Substitutions in a minibinder against a Pseudomonadota acyltransferase

The target is a phospholipid/glycerol acyltransferase domain-containing protein from Pseudomonadota.

Target sequence: MNDHLQRPEALPTLRQRTALRVLQLFGWKLYFKPLPGPHGIVVVYPHTSNWDFPIGLVAKWALDLPFRWLAKDSLFRGAMGRLMRYWGGIAVDRSSPMGATRQLAQKMLKEDWCWVAITPEGTRGYRPHWKSGFYHLARTANVPLLLVSFDYKKKELRVTATLDLSGDVEADMEAIRGVYRDVTALYPENAAPIRLAPRDDNEAQRKRA

Starting binder: SEEIEEEILKRLSKYSPELAKAFKKLKKRDPELFTGLITFVEFFKKDDEGGNLDIVILVLAVLIAEMAEEEEEE

A model of the two together, with the target as the first chain:
């Protein structure tokens, strides 16, 4: 079951081959399937370590795919901000979650190609559930999820599983749990259980009411 | 930051003189982005409990090579 394992000699450019060799030098295997379309939400889980970021950047370069990614706006100040934007970062204003979701969905669909990476845990420390922003964003934009996993025990980075959300939250979350069932975080005690907060479905509707 | 700049140059030169040249060229071409790279390395150097600074340097090496290739192709 080593389908979609990337090999440096099969990659078309020196940059991609070098990036994958860097990942392999540190023990990582990269699995990739072509994306189902030009727009989507990349779900990155588990996210318990700052090291996920440099590993993810090198993987992005190995695949030659210009994934965008969300991060808190404090990372986008000064010279660091220039670098973060250069690497595809998108600053998130946490003070207006509803407006941020709609604006991001519109931005995604306006571009010819846009996949946005989100860490649904929202923090590298423990949280008893996922935030629901990724779900609502994907539903609002009507785009698929790409379920990316960082398995620190197996040293596998998988960019292979996609899911079209049905709108049945329980069924969709069960499908997501299935993809991540055997994946081990760097700090497993900090990985959030794969479930939404009890009232996430109604949060945006409640604010309207 | 000058200490970090010299450390980056030392490590890049060990892997490739071409990367060290690209790093120096970046300082002149885009000083703000260059400062961002220094800040990024400083961040991970403070967080480096297992001596994994080389992975951060190698990430930067790939980035720097990418930037140099984009310049030449234009």
């Amino acid at each position: 079951m080593n389908d979609h394992l990337q090999r440096p000699e099969a990659l078309p450019t020196l940059r991609q081959r070098t990036a994958l060799r860097v990942l392999q030098l540190f023990g990582w295997k990269l699995y990739f399937k072509p994306l189902p379309g030009p727009h989507g939400i990349v779900v990155v889980y588990p996210h318990t370590s700052n090291w996920d970021f440099p590993i993810g950047l090198v993987a992005k370069w190995a695949l030659d795919l210009p994934f965008r990614w969300l991060a808190k706006d404090s990372l986008f100040r000064g010279a660091m901000g220039r670098l973060m934007r250069y690497w595809g970062g998108i600053a998130v204003d946490r003070s207006s979650p509803m407006g941020a979701t709609r604006q991001l969905a519109q931005k995604m669909l306006k571009e010819d190609w846009c996949w946005v990476a989100i860490t649904p845990e929202g923090t590298r420390g423990y949280r008893p559930h996922w935030k629901s922003g990724f779900y609502h964003l994907a539903r609002t934009a009507n785009v698929p999820l790409l379920l990316v996993s960082f398995d620190y025990k197996k040293k596998e980075l998988r960019v292979t599983a996609t899911l079209d959300l049905s709108g049945d939250v329980e069924a969709d979350m069960e499908a997501i749990r299935g993809v991540y069932r055997d994946v081990t975080a760097l700090y497993p005690e900090n990985a959030a259980p794969i479930r939404l907060a009890p009232r996430d479905d109604n949060e945006a509707q409640r604010k309207r009411a | 930051s000058e200490e970090i700049e010299e450390e980056i140059l030392k490590r890049l030169s060990k892997y490739s003189p071409e990367l060290a040249k690209a790093f120096k060229k970046l300082k002149k071409r885009d000083p703000e982005l260059f400062t961002g790279l220094i800040t990024f390395v400083e961040f991970f150097k403070k967080d480096d409990e297992g001596g994994n600074l080389d992975i951060v340097i190698l990430v930067l090496a790939v980035l720097i090579a990418e930037m140099a290739e984009e310049e030449e192709e234009e």

Every structure here is predicted, and every statement about binding is inferred from those predictions rather than measured.

The first design carries L58I and V62W, and is expected to bind about as well as the starting binder. Both sit in the binder's fourth helix. Leu58 rests on the target's Phe26, whereas isoleucine finds no lasting partner. Val62 lies against target Ala19, Val22 and Trp61, but the much larger tryptophan meets Thr18 instead. The contacts don't explain why these losses cost nothing overall. The starting sequence remains the working design.

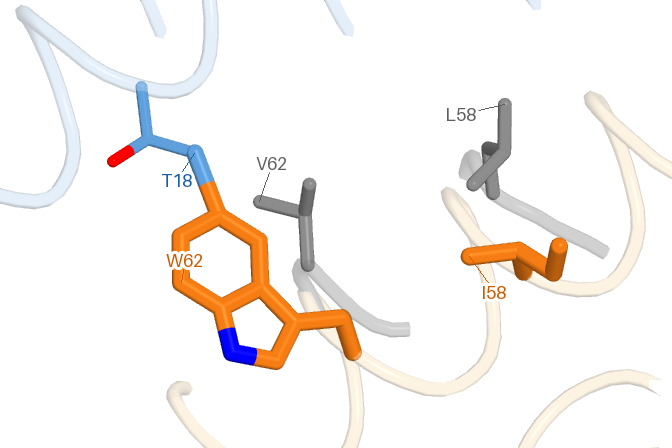
V62W and L58I with target Thr18, the old binder overlaid on the new pose; old side chains are gray, new ones orange and target residues blue. The close-ups each come from a single predicted structure, whose polar contacts are dashed; the text counts only contacts that most of the models share.

With F40W and D47G, both in the third helix, the design is expected to be a stronger binder. Trp40 keeps the phenylalanine's contacts with target Phe53, Leu83 and Trp87 and also reaches Pro54 and Met80, so the larger ring probably fills this hydrophobic patch better. Gly47 gives up the aspartate's hydrogen bond to target Asn50, but the binder's Glu49 now bonds to that residue's backbone and to target Ser49. Both substitutions enter the working design.

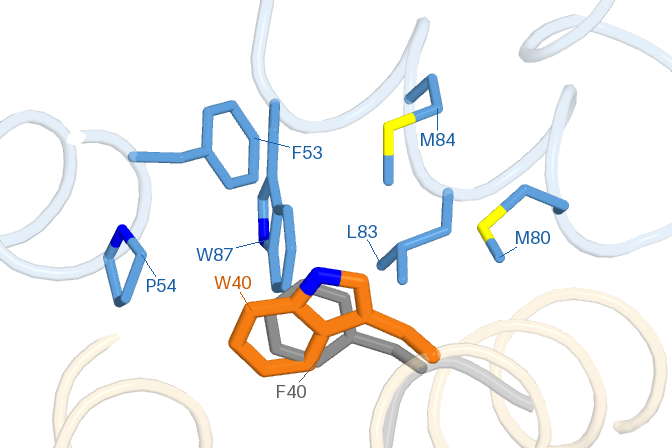
F40W with target Phe53, Pro54, Met80, Leu83, Met84 and Trp87.

Adding T39E and L63T gives a design that is expected to bind more strongly. In the third helix, Glu39 replaces threonine's packing on target Met80 with a hydrogen bond to its backbone. In the fourth, Leu63 has no steady contact in the working design, while threonine sits against target Tyr86 and hydrogen-bonds to Trp87. A hydroxyl plausibly suits this spot because tryptophan offers a ring NH. Both are kept, though their shares can't be separated.

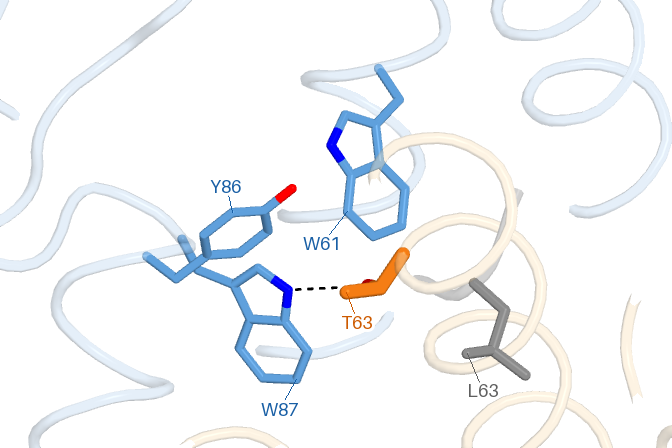
L63T with target Trp61, Tyr86 and Trp87, the old binder overlaid on the new pose.

The combination of E32D, G36A, V59T and T63L is expected to be a much weaker binder. Leu63 cannot make threonine's hydrogen bond and only grazes target Trp87. Thr59 keeps valine's contacts with target Pro54 and Trp61 but not Trp87. In the third helix, the shorter Asp32 hardly reaches target Ala79 and Arg82, while Ala36 puts a methyl group against Ala79 and Leu83. Nearby, the binder's Asp30 loses its salt bridge to target Arg82, and its Leu33 comes off Arg82 and Leu83. Any of these could contribute, and none of the substitutions is kept.

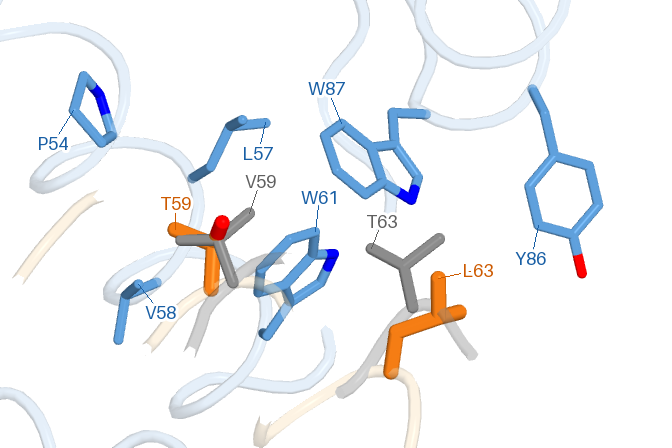
V59T and T63L with target Pro54, Leu57, Val58, Trp61, Tyr86 and Trp87.

Next come G47K, N52S and I55L, and the result is expected to be a stronger binder. Ser52, in the loop before the fourth helix, settles against target Phe26, where asparagine only brushed Trp51. Leu55 keeps isoleucine's contacts with target Phe26 and Trp51 and trades target Ile55 for Pro54. Lys47 makes only faint contact with target Asn50, so a better fit around the aromatic rings seems the likelier explanation. All three are carried forward.

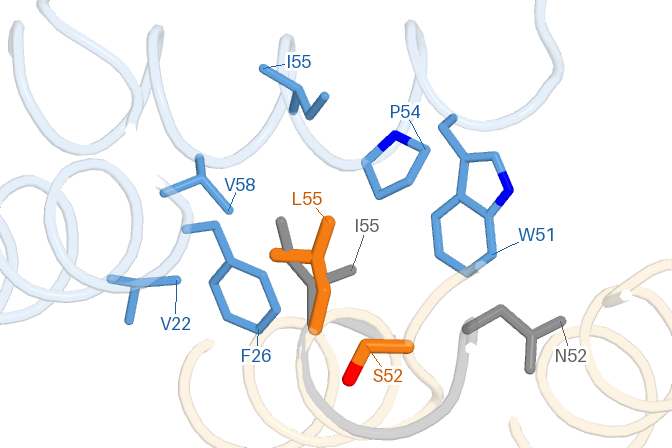
I55L and N52S with target Val22, Phe26, Trp51, Pro54, Ile55 and Val58.

A design with V59T, V62I and M67A, all in the fourth helix, is expected to bind more strongly. Ile62 adds target Thr18 to the Arg15 and Trp61 contacts that valine makes, perhaps through its extra carbon. Thr59 stays on target Pro54 and Trp61 and swaps Trp87 for Leu57. Ala67 gives up most of methionine's packing on target Tyr86. This becomes the working design, which suggests that V59T alone does not account for the earlier drop.

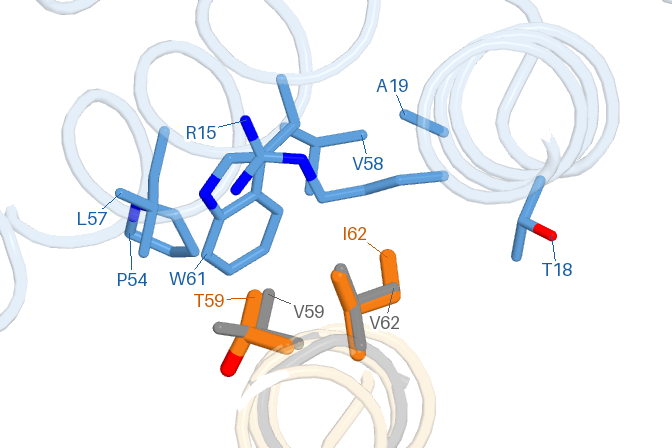
V59T and V62I with target Arg15, Thr18, Ala19, Pro54, Leu57, Val58 and Trp61.

With D30Y, L33I, E49A and T63H, a much weaker binder is expected. Tyrosine at loop position 30 cannot form aspartate's salt bridge to target Arg82. Ile33 loses leucine's contacts with target Arg82, Leu83 and Tyr86, and Ala49 loses the hydrogen bond to target Asn50. His63 preserves both the packing on target Tyr86 and the bond to Trp87, so the other three are the more likely causes. The working design stays as it is.

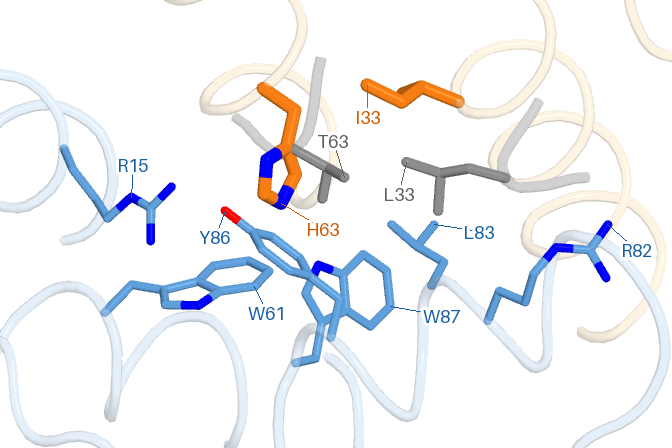
T63H and L33I with target Arg15, Trp61, Arg82, Leu83, Tyr86 and Trp87.

The pair E32I and T59Y is expected to weaken binding greatly. Ile32 touches target Ala79 and Arg82 just as glutamate does, though without a complementary charge. Tyr59 keeps target Pro54 and gains Val58 but loses Leu57 and Trp61, and the binder's Leu55 slips off Pro54. The ring may be too bulky for a site that accepts valine or threonine. Neither is kept.

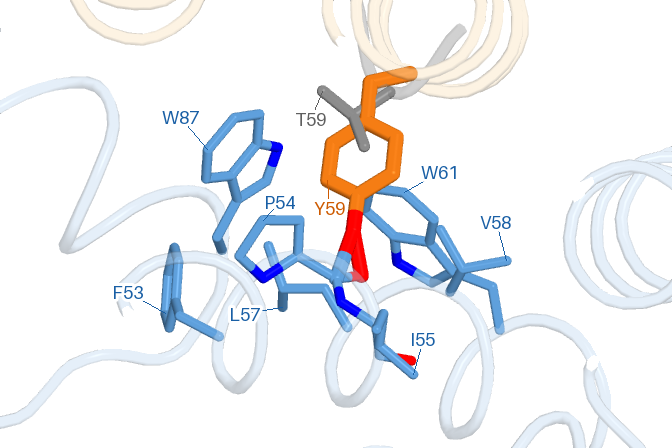
T59Y with target Phe53, Pro54, Ile55, Leu57, Val58, Trp61 and Trp87.

Introducing E49D, I62R and E70F gives what is expected to be a far weaker binder. Arg62 still lies against target Arg15 and Trp61, but it loses Thr18 and brings a positive charge close to Arg15, which is probably repulsive. The shorter Asp49 no longer hydrogen-bonds to target Asn50, and Phe70, late in the fourth helix, loses glutamate's bond to target Tyr86. A new salt bridge from the binder's Glu69 to target Arg15 does not make up for this, and the set is dropped.

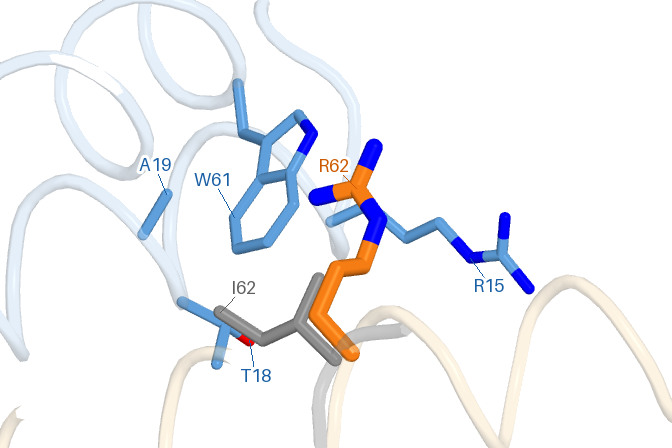
I62R with target Arg15, Thr18, Ala19 and Trp61.

Along the third helix, G36A, E39L and F43L make a design that is expected to bind much more weakly. Leu39 packs on target Met80 in place of the backbone hydrogen bond, and Leu43 loses phenylalanine's contact with target Asn50. Ala36 presses on target Ala79 and Leu83, while the binder's Leu33 separates from Arg82, Leu83 and Tyr86. Leu33 also loses contacts in the earlier G36A design, so the methyl may prop the helix away from the target, although G36A is never tested alone. These are discarded.

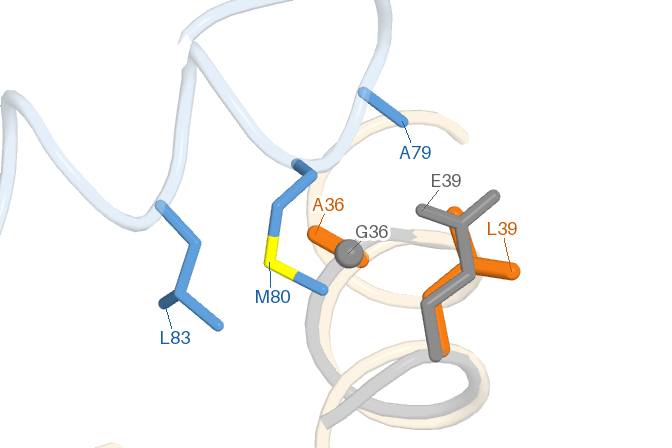
G36A and E39L with target Ala79, Met80 and Leu83.

With F43M, F44M, G51I and E73A, the design is expected to be a stronger binder. Ile51, in the loop, packs on target Asn50 and Trp51, where glycine hardly makes contact. Met44 keeps target Asn50 and Pro54 but releases Trp51, and Met43 shifts from Asn50 to Met80. Flexible methionines may fit here more easily than rigid rings, with isoleucine taking over at target Trp51. Position 73 has no steady contact either way. All four join the working design.

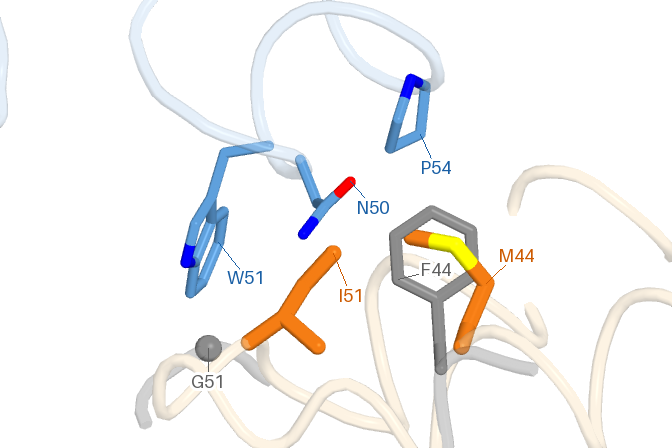
F44M and G51I with target Asn50, Trp51 and Pro54.

For T35A, A65L and E66Q, predicted binding is about unchanged. Ala35 loses most of threonine's contact with target Ala79. In the fourth helix, Leu65 skims target Leu14 and Thr18, which alanine does not reach, and Gln66 exchanges the salt bridge to target Arg15 for packing on Arg15 and Tyr86. Small gains and losses may cancel, and the working design stands.

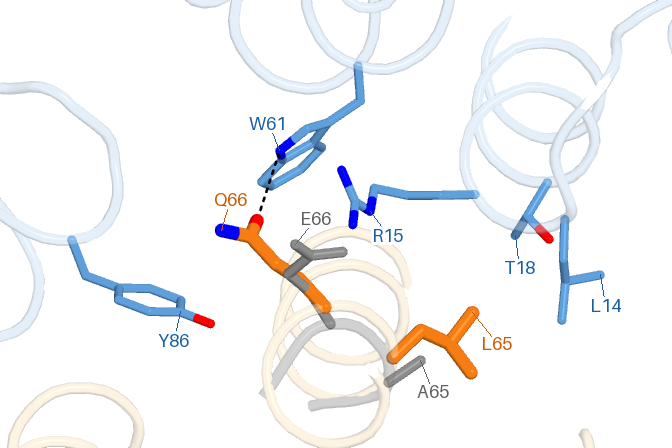
E66Q and A65L with target Leu14, Arg15, Thr18, Trp61 and Tyr86.

Combining A22L with A65L and E66Q is expected to give a similarly strong binder. Position 22, in the second helix, makes no steady contact before or after. Leu65 now packs on target Leu14, Arg15 and Thr18, and Gln66 adds a hydrogen bond to target Trp61, but the binder's Trp40 loses target Pro54. The added contacts bring no net gain, so nothing is adopted.

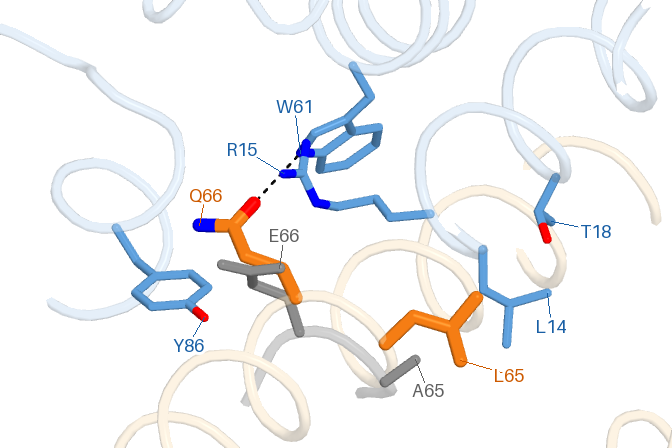
E66Q and A65L with target Leu14, Arg15, Thr18, Trp61 and Tyr86.

A design with K21R, A65L and E66Q is expected to be neither stronger nor weaker. Position 21, also in the second helix, stays out of the interface. Gln66 hydrogen-bonds to target Arg15 and touches Tyr86, while Leu65 has no steady partner, suggesting that its earlier contacts are marginal. The working design is unchanged.

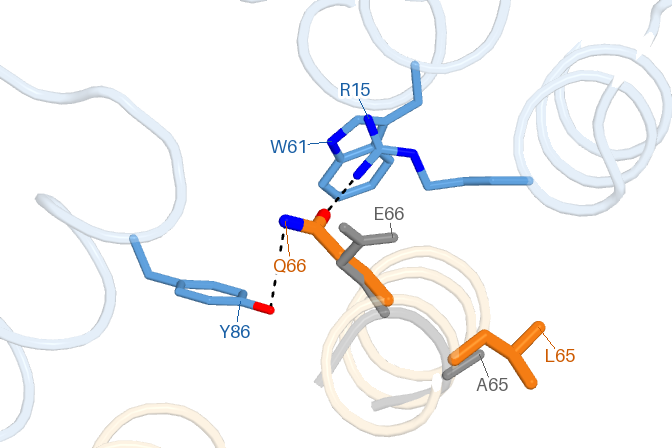
E66Q and A65L with target Arg15, Trp61 and Tyr86.

E3P, K28R and E66Q together leave expected binding about level. Positions 3 and 28, in the first two helices, have no steady contact with either side chain, and Gln66 simply rests on target Arg15. This is the clearest sign that the salt bridge from position 66 is dispensable. These are not kept either.

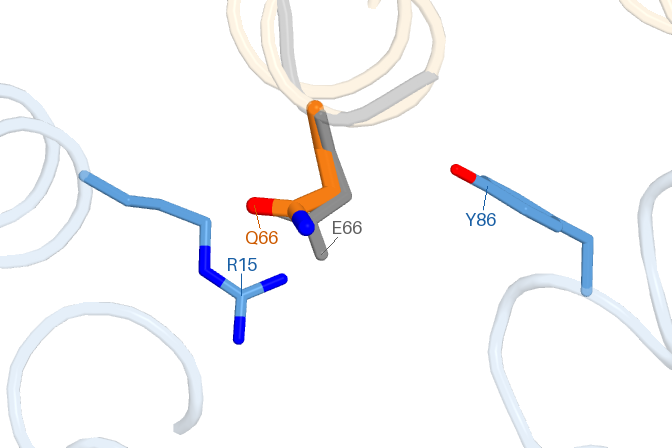
E66Q with target Arg15 and Tyr86.

The best design overall is the one that adds F43M, F44M, G51I and E73A to the substitutions kept before it. It is expected to be a much stronger binder than the start, and its interface is predicted with confidence.

Final binder: SEEIEEEILKRLSKYSPELAKAFKKLKKRDPELFTGLIEWVEMMKKKDEGISLDLVILTLAITIAEAAEEEEAE

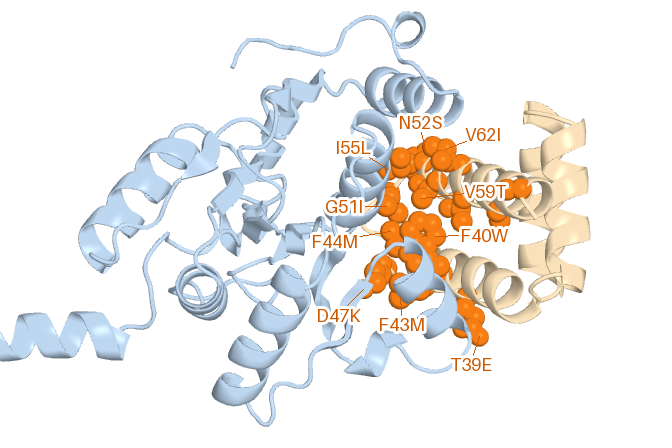
The final complex, with the target in pale blue, the binder in pale orange and side chains that differ from the start as orange spheres.

The predictions favor a mostly hydrophobic face built from the binder's third and fourth helices and the loop between them, though these preferences come from substitutions made in groups. Trp40 covers target Phe53, Pro54, Met80, Leu83 and Trp87, and Leu33 lies on Arg82, Leu83 and Tyr86. Methionines suit positions 43 and 44, while Ile51, Ser52 and Leu55 fit around target Trp51. Against target Trp61, the models favor a small branched residue at 59 and a medium aliphatic one at 62.

The favored polar contacts pair binder Asp30 with target Arg82, Glu39 with the Met80 backbone, Glu49 with Asn50, Thr63 with Trp87 and Glu70 with Tyr86. Position 66 accepts glutamate or glutamine. The predictions argue against alanine in place of Gly36, a large ring at 59, a positive charge at 62, and removing several of those polar contacts at once.